The site on this target sets a binder a mixed chemical problem: much of its surface is greasy and aromatic, yet histidines and charged side chains sit among the nonpolar ones. A binder has to bury the first kind of surface while giving the second kind suitable partners. The target is a glyoxalase from Gammaproteobacteria, and the sequence shown may be one domain of it. The binder is a nanobody, which reaches its target mainly through three loops, CDR1 to CDR3. All structures here are models, and every gain, loss or absence of change is a computed estimate, not a measurement.

Target sequence: MREQAENFVMHLLVEDVDAWHRHLSESGLTERFAVRMGDLVDQPWGMREFVLFDPSGVLWHIAQNI

Starting nanobody sequence: QVQLVESGGGLVQAGGSLRLSCAASGRGFYILDMGWFRQAPGKERDIVAAITGNGRLTYYADSVKGRFTISRDNAKNTVYLQMNSLKPEDTAVYYCNAEYRDKETGRYGDSWGQGTQVTVSS

In silico complex, binder last:
């Protein structure tokens, strides 16, 4: 993500954010790689999302339109 | 447009402390994630610390872990960087960044502050 070098945030739109959250939670990724992952939240702008910091410090929003 | 105003920089001796503040303002925007970056002369701008919009997750660069603490006060849309045990290599211009979402269009963008100088002398 070269265009994100000075902007550390990425947004990924998915079809099933609950499945993504469950899969990542069950994968052991957070423990193995010290990835910090947040809880699912319904935002006031009509999206359900969770966030995570990847090992390089990039912040990901993984979101579904609701 | 979201505007960011940093404060709290200055000159301090090694081993000392400083607290940076960055206040975000902008009608019509959700203020989301915020972070601190720094740039020393001749170097690229590097992430120092970041905090998510709700304040529940943080990130720190390895070089500052255990010495710096990021926090935020969402009633004031303000992010802070408490810098303890400062070293000469922490000398840099520190920049605040905030991501925002436009309430009307739904577009994401980000803004940078003007920068505040931190100088750590031996």
């Amino acid at each position: 993500m070269r265009e994100q070098a000075e902007n550390f945030v990425m947004h990924l739109l998915v079809e099933d954010v609950d499945a993504w959250h469950r899969h990542l939670s069950e994968s052991g990724l957070t423990e193995r790689f010290a990835v910090r992952m947040g809880d699912l939240v319904d935002q006031p702008w009509g999206m359900r999302e969770f966030v995570l910091f990847d090992p390089s410090g990039v912040l990901w929003h993984i979101a579904q339109n609701i | 447009q979201v505007q960011l105003v940093e404060s709290g920089g200055g000159l301090v001796q090694a081993g000392g402390s400083l607290r940076l503040s960055c206040a975000a303002s902008g009608r019509g925007f959700y203020i989301l994630d915020m972070g601190w970056f720094r740039q020393a002369p001749g170097k690229e701008r590097d992430i120092v610390a970041a905090i998510t919009g709700n304040g529940r997750l943080t990130y720190y660069a390895d070089s500052v872990k255990g010495r710096f603490t990021i926090s935020r006060d969402n009633a004031k849309n303000t992010v802070y960087l408490q810098m303890n045990s400062l070293k000469p290599e922490d000398t840099a211009v520190y920049y605040c960044n905030a991501e925002y979402r436009d309430k009307e269009t739904g577009r994401y963008g980000d803004s940078w502050g003007q920068g505040t100088q931190v100088t750590v002398s031996s």

Residues are numbered sequentially along each chain, not by an antibody scheme. On the target, V9, V51, F53 and L59 lie in strands and F8 in a loop, and together they supply much of the nonpolar surface. P44 and W45 add more from another loop. H11 and H61 are polar strand residues, R36 carries positive charge, and E6, in a helix, carries negative charge. Each mutant below is compared with the baseline, the best design so far, and its replacements are kept only if it is predicted to be better.

The first mutant combines N97H and E99N, both in CDR3. In the starting design, binder N97 makes only marginal contact with target F8, while E99 lies against V9 and H11 and hydrogen-bonds to H11. When N97H + E99N is modeled, the complex with the target is predicted to be stabilized, and both replacements enter the baseline. H97 now makes slight contact with V9, and N99 keeps V9 but loses H11; elsewhere, binder L57 loses V51. Removing a negative charge from beside nonpolar V9 may help, although the contacts alone do not explain the gain.

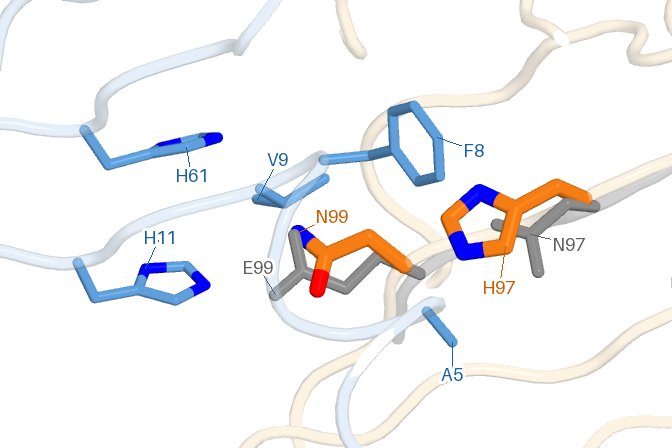
Close-up of E99N and N97H, with the old side chains in gray, the new ones in orange and target residues A5, F8, V9, H11 and H61 in blue. The close-ups each come from a single predicted structure, whose polar contacts are dashed; only those that persist from model to model count as bonds in the text.

The next mutant joins G35F in CDR1 to Y59R in CDR2. G35 has no side chain and no steady contact with the target, whereas Y59 rests on F53, S56 and G57. G35F + Y59R likely makes the binder, relative to the baseline, a tighter binder, and both replacements are carried forward. F35 now covers V9, and R59 retains F53 and G57. The added aromatic surface at 35 plausibly contributes, but the two effects cannot be separated.

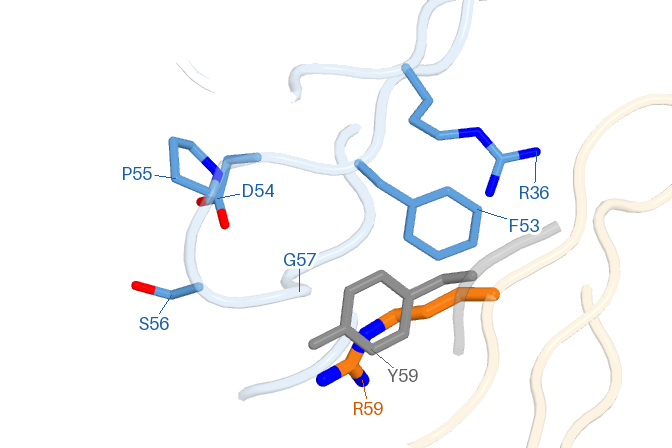
Close-up of Y59R beside target residues R36, F53, D54, P55, S56 and G57.

Three replacements follow: G28T in CDR1, G53R in CDR2 and D110Y in CDR3. Neither glycine has a steady target contact, and D110 places its negative charge close to that of target E6. The G28T + G53R + D110Y variant is thought to leave this binder far less able to bind the target, so the baseline stands. The model finds no reliable placement for the mutant, so no new contacts can be read and no one replacement can be blamed.

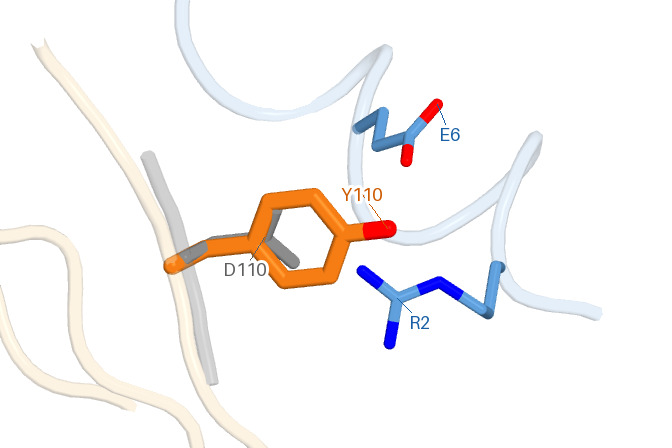
Close-up of D110Y near target residues R2 and E6, with the variant laid onto the earlier design's pose.

The next mutant carries Y30E in CDR1 with N54S and L57R in CDR2. Y30 lies against P44 and W45, N54 just reaches V41, and L57 is buried against R36, M37, G38 and F53. In the Y30E + N54S + L57R variant, recognition of the target is predicted to be much poorer than in the baseline, which is unchanged. The complex is no longer modeled with confidence. Two of the replacements put charge where nonpolar contact had been, and L57R also sets a positive charge near R36; either could be costly.

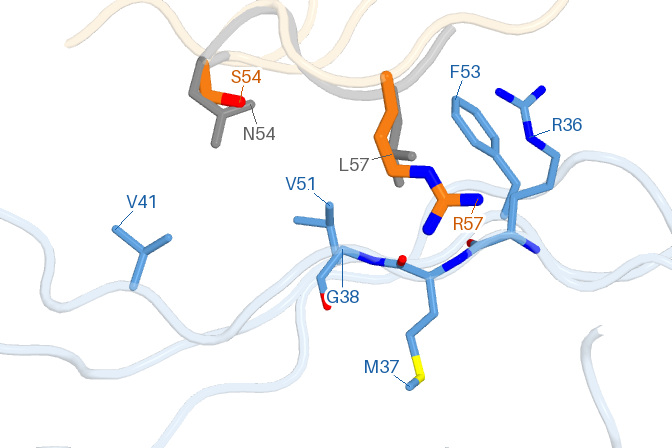
Close-up of L57R and N54S near target residues R36, M37, G38, V41, V51 and F53, with the variant laid onto the earlier design's pose.

D33N in CDR1 is then paired with Y108Q in CDR3. D33 touches L59 and hydrogen-bonds to H61, while Y108 covers H11. When D33N + Y108Q is modeled, the complex with the target is predicted to be strongly destabilized, and neither replacement is kept. With no dependable pose, the new contacts are unknown. The mutant gives up both a negative charge near H61 and an aromatic ring at H11, and the result does not say which matters more.

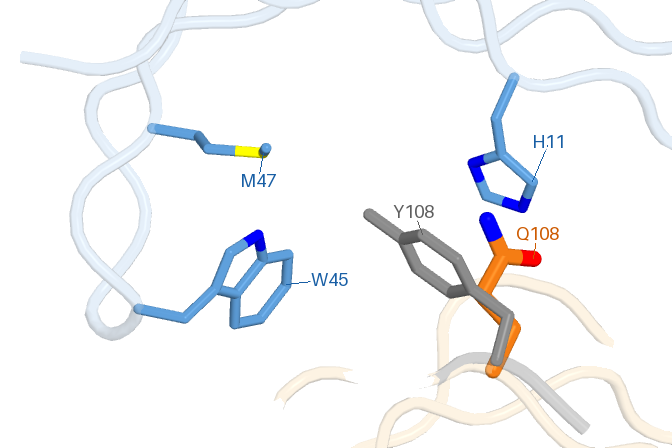
Close-up of Y108Q near target residues H11, W45 and M47, with the variant laid onto the earlier design's pose.

Y108Q returns, this time with R59K in CDR2. R59 contacts F53 and G57, and Y108 again covers H11. R59K + Y108Q likely makes the binder, relative to the baseline, a looser binder, though the drop is not among the large ones; the baseline stays as it was. K59 keeps F53 but loses G57. Q108 still touches H11 and gains a hydrogen bond to it. That bond evidently does not offset the mutant's other losses, which may include the tyrosine's aromatic surface.

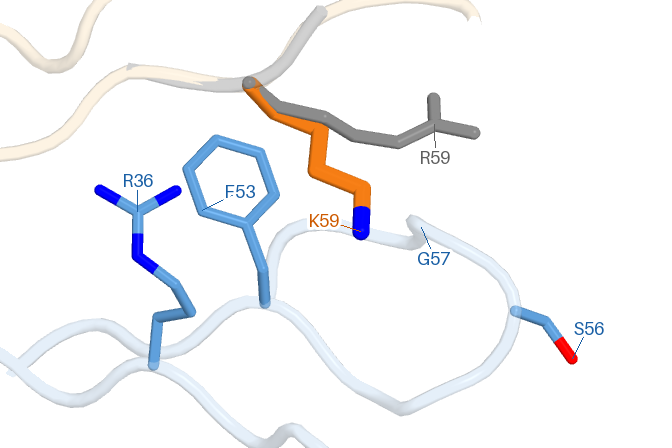
Close-up of R59K beside target residues R36, F53, S56 and G57.

The next mutant combines F35M in CDR1, T52D in CDR2 and N99L in CDR3. F35 covers V9, T52 touches V51, F53 and L59, and N99 contacts V9. The F35M + T52D + N99L variant is thought to leave this binder far less able to bind the target, and none of the three is retained. M35 moves to F8, D52 keeps only V51, and L99 makes marginal contact with V9, H11 and H61. Other gains, including a hydrogen bond from N54 to Q43 and contacts from L57 to V51 and L52, do not rescue it. An acidic side chain among nonpolar neighbors at 52 is one likely cost.

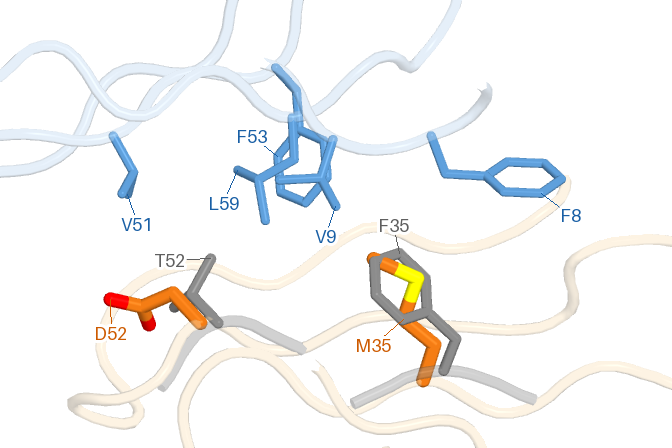
Close-up of T52D and F35M beside target residues F8, V9, V51, F53 and L59.

Y30I in CDR1 is modeled with D110A in CDR3. Y30 spans P44 and W45, and D110 holds its charge close to that of E6. In the Y30I + D110A variant, recognition of the target is predicted to be much poorer than in the baseline, which does not change. I30 keeps W45 but loses P44, and A110 makes no steady contact. Since D110A removes a like-charge clash, the lost aromatic surface at 30 is the likelier problem, though the pairing leaves this unproven.

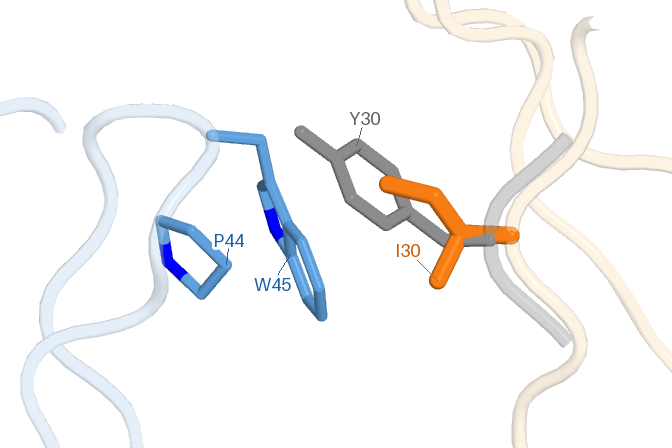
Close-up of Y30I beside target residues P44 and W45.

G53R and D110Y now reappear together, with F29A in CDR1 and without G28T. F29 and G53 have no steady target contact, and D110 still faces the like charge of E6. When F29A + G53R + D110Y is modeled, the complex with the target is predicted to be stabilized, and all three replacements join the baseline. R53 contacts W45, Y110 contacts E6, and A29 remains without a steady contact. Exchanging the acid at 110 for a neutral aromatic residue probably eases repulsion. The earlier failure of G53R and D110Y therefore depended on their company: G28T may have been harmful, or F29A may be needed.

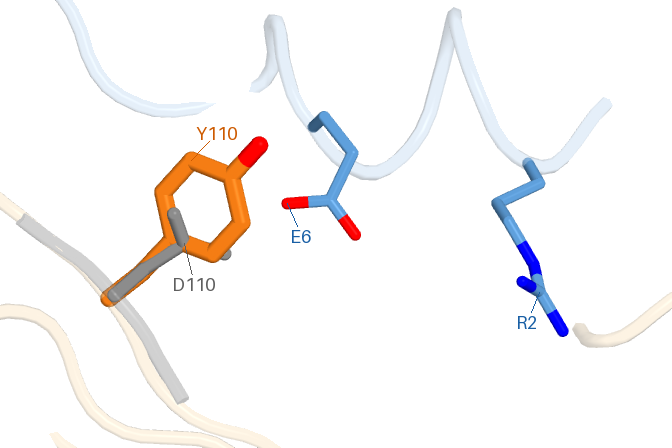
Close-up of D110Y beside target residues R2 and E6.

D33K in CDR1 comes with T58M in CDR2. D33 touches L59 and hydrogen-bonds to H61, while T58 hydrogen-bonds to R36 through its backbone. D33K + T58M likely makes the binder, relative to the baseline, a much looser binder, and the baseline is unchanged. No trustworthy pose emerges. Reversing the charge at 33 is a plausible cause, whereas the effect of T58M is harder to judge because the bond at 58 does not come from the side chain.

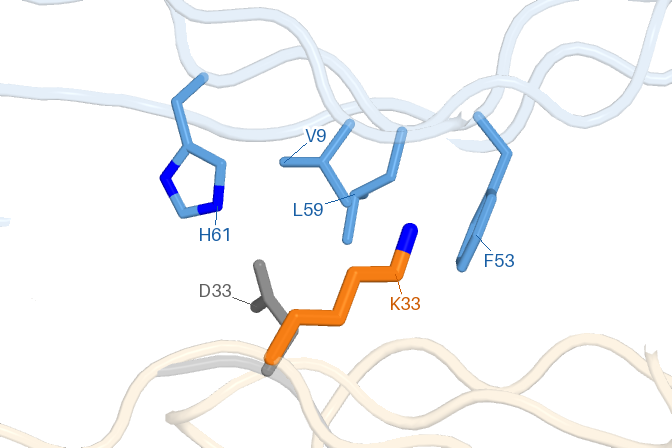
Close-up of D33K near target residues V9, F53, L59 and H61, with the variant laid onto the earlier design's pose.

The next mutant pairs D33E in CDR1 with L57K in CDR2. D33 has the same contacts as before, and L57 is buried against R36, M37, V51 and F53. The D33E + L57K variant is thought to leave this binder far less able to bind the target, so both replacements are dropped. The modeled placement is again unreliable. Lysine brings positive charge into a largely nonpolar contact near R36, a likely cost; glutamate keeps the charge at 33 but is longer, and its share is unknown.

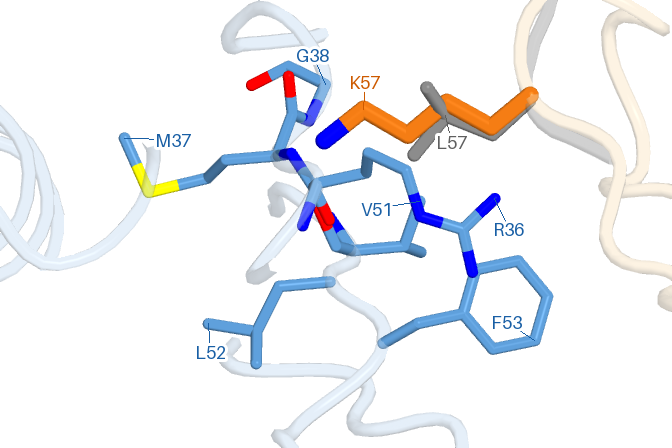
Close-up of L57K near target residues R36, M37, G38, V51, L52 and F53, with the variant laid onto the earlier design's pose.

L32D and F35L, both in CDR1, are combined with R101I in CDR3. L32 and R101 each contact W45, and F35 covers F8 and V9. In the L32D + F35L + R101I variant, recognition of the target is predicted to be much poorer than in the baseline, which stands. No confident complex is recovered. Placing an acid against W45 is an obvious suspect, but all three contact residues change at once.

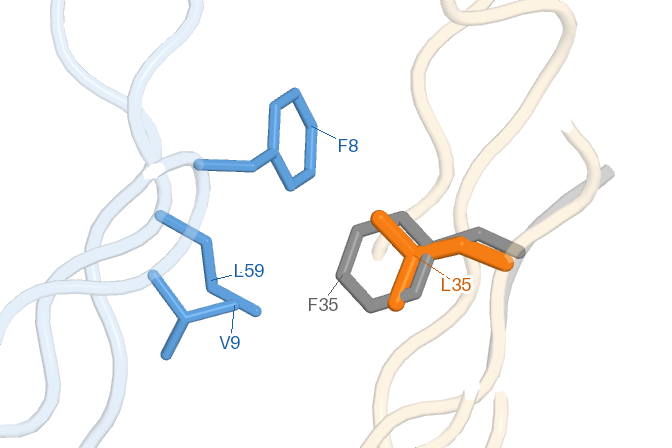
Close-up of F35L near target residues F8, V9 and L59.

Y30L in CDR1 is paired with R59F in CDR2. Y30 contacts P44 and W45; R59 contacts F53 and G57, and its side chain hydrogen-bonds to the backbone of G57. When Y30L + R59F is modeled, the complex with the target is predicted to be strongly destabilized, and neither replacement is kept. L30 loses P44. F59 gains S56 while keeping F53 and G57, but it cannot supply the hydrogen bond. Nearby, F35 exchanges F8 for L59, I47 gains G57, T52 loses V51 and H97 loses F8. The lost polar bond and the smaller surface at 30 may both contribute.

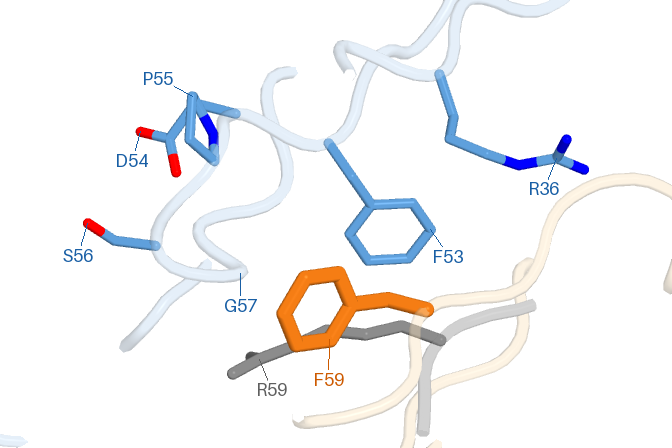
Close-up of R59F beside target residues R36, F53, D54, P55, S56 and G57.

The next mutant carries D33M and F35I in CDR1 with R53W in CDR2. D33 bonds to H61 and touches L59, F35 covers F8 and V9, and R53 contacts W45. D33M + F35I + R53W likely makes the binder, relative to the baseline, a much looser binder, and the baseline remains. The model yields no secure pose. Methionine cannot replace the charge of D33, and isoleucine lacks the ring of F35, so either loss could matter.

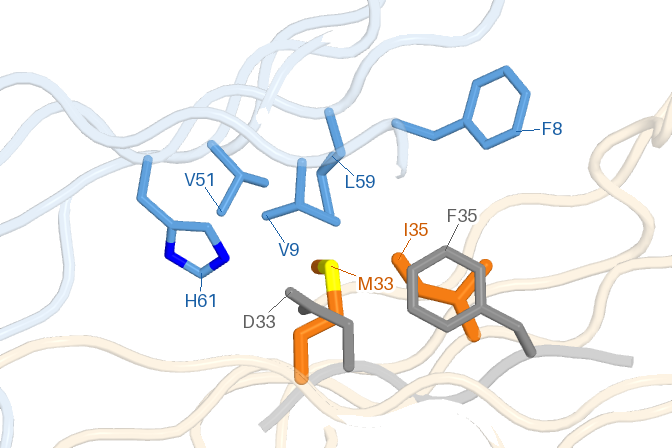
Close-up of D33M and F35I near target residues F8, V9, V51, L59 and H61.

L32W in CDR1 is modeled with Y110D, which restores the original acid in CDR3. L32 contacts W45, and Y110 contacts E6. The L32W + Y110D variant is thought to leave this binder far less able to bind the target, and the baseline is kept. W32 nevertheless reaches H11, W45, E49 and H61, with a hydrogen bond to E49. D110 has only marginal contact with A5, and T52 loses F53. The returning negative charge near E6 may hurt, but the contacts do not fully explain so large a drop.

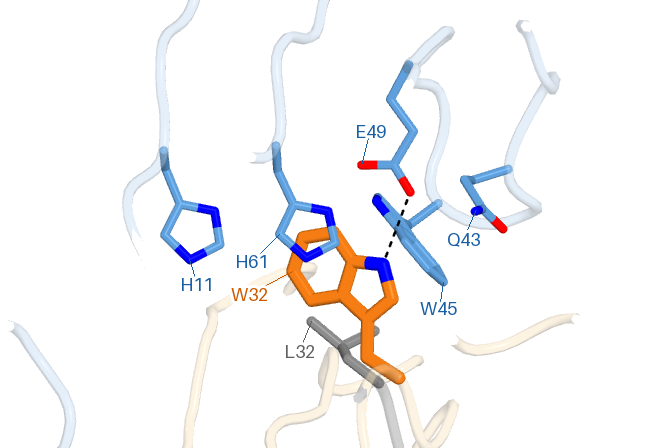
Close-up of L32W beside target residues H11, Q43, W45, E49 and H61.

Three loops change together in L32Y (CDR1), L57Q (CDR2) and Y108H (CDR3). L32 contacts W45, L57 contacts R36, M37, V51 and F53, and Y108 covers H11. In the L32Y + L57Q + Y108H variant, recognition of the target is predicted to be much poorer than in the baseline, which is unchanged. No new contacts can be trusted. Glutamine's polarity suits the nonpolar neighbors of L57 poorly, but the other two replacements may weigh as much.

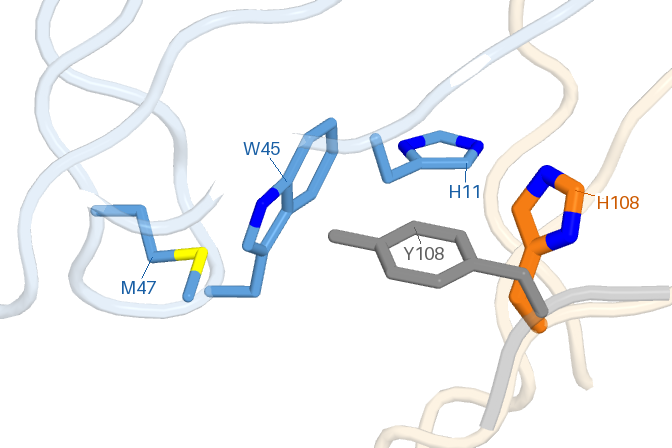
Close-up of Y108H near target residues H11, W45 and M47, with the variant laid onto the earlier design's pose.

R59Y in CDR2 is joined to N99L in CDR3. R59 contacts F53 and G57 and bonds to the G57 backbone; N99 has only marginal contact with V9, H11 and H61. When R59Y + N99L is modeled, the complex with the target is predicted to be strongly destabilized, and both are rejected. Y59 keeps F53 and G57 without the hydrogen bond, and L99 rests on H61. I47 gains F8, Y110 gains V9 and W112 gains A5, while F35 and H97 both lose F8. Losing arginine's polar bond is a plausible part of the cost.

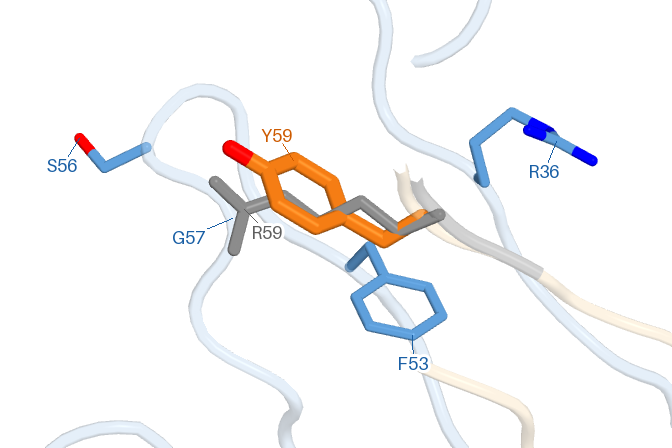
Close-up of R59Y beside target residues R36, F53, S56 and G57, from the mutant that also carries N99L.

F35K in CDR1 is paired with L57V in CDR2. F35 covers F8 and V9, and L57 lies against R36, M37, V51 and F53. F35K + L57V likely makes the binder, relative to the baseline, a much looser binder, and neither is adopted. The pose is not reliable. A charged lysine is a poor match for F8 and V9, while valine stays nonpolar but is smaller than leucine.

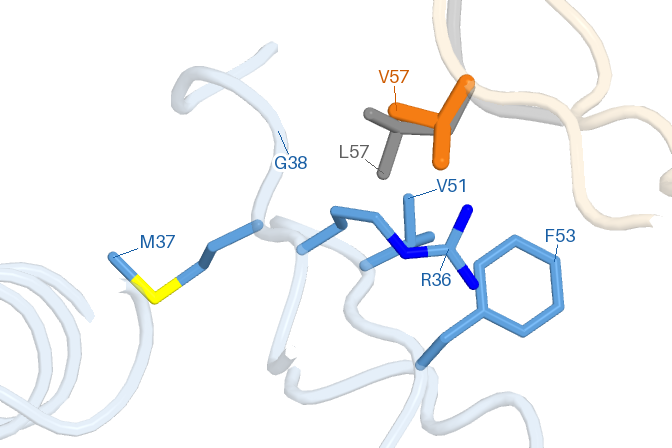
Close-up of L57V near target residues R36, M37, G38, V51 and F53, with the variant laid onto the earlier design's pose.

R53G and R59Y, both in CDR2, return two positions to their starting residues. R53 contacts W45, while R59 contacts F53 and G57 and bonds to the G57 backbone. The R53G + R59Y variant is thought to leave this binder less able to bind the target, by a plain rather than a large margin, so the baseline holds. G53 loses its steady contact, and Y59 keeps F53 and G57 but not the hydrogen bond. Both arginines therefore probably earn their place, at least as a pair.

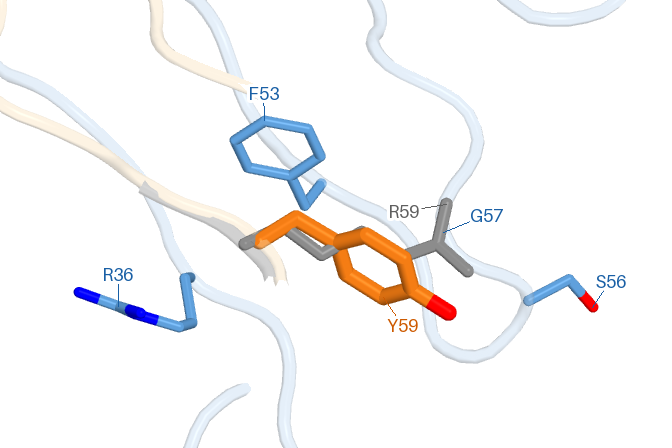
Close-up of R59Y beside target residues R36, F53, S56 and G57, from the mutant that also carries R53G.

The overall best design is thus the baseline set by F29A + G53R + D110Y, which also carries N97H, E99N, G35F and Y59R. It is predicted to be far better than the starting nanobody, and its modeled interface is confident.

Final nanobody sequence: QVQLVESGGGLVQAGGSLRLSCAASGRGAYILDMFWFRQAPGKERDIVAAITRNGRLTRYADSVKGRFTISRDNAKNTVYLQMNSLKPEDTAVYYCHANYRDKETGRYGYSWGQGTQVTVSS

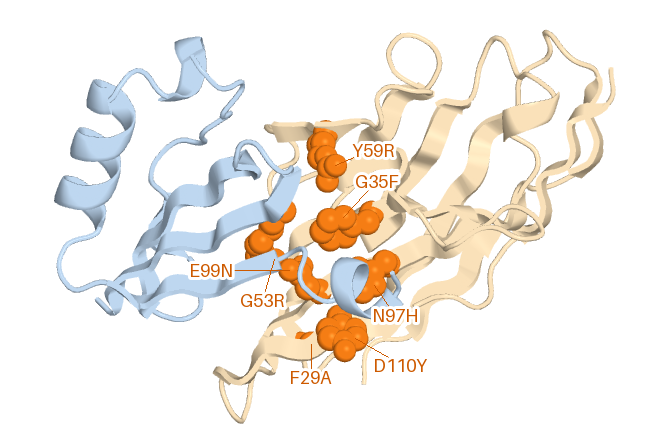
The whole final complex, with the target in pale blue, the binder in pale orange and the side chains that differ from the start as orange spheres.

Taken together, the predictions favor a binder that fills the nonpolar surface and places a few polar groups precisely. Binder position 35 favors phenylalanine against F8 and V9; methionine, leucine, isoleucine and lysine all appear only in much weaker mutants. L57 serves the area around M37, V51 and F53, where arginine, lysine, glutamine and even valine accompany large losses. Y30 and L32 cover the P44 and W45 area, and no substitute tried at either is predicted to help. Framework F37 and CDR2 residues A50 and T52 complete the nonpolar contact, and an acid at 52 is best avoided.

Among the polar positions, D33 pairs with H61, and asparagine, lysine, glutamate and methionine all coincide with large losses, which suggests that both charge and length matter. R59 is favored for touching F53 while bonding to the G57 backbone, and R53 for meeting W45. Y108 suits H11 better than the glutamine or histidine mutants suggest for those residues. Near E6, a neutral aromatic residue at 110 looks preferable to an acid, and at 99 asparagine is favored over leucine. Nearly all of these lessons come from replacements made together, so each is a preference to test singly, not a settled rule.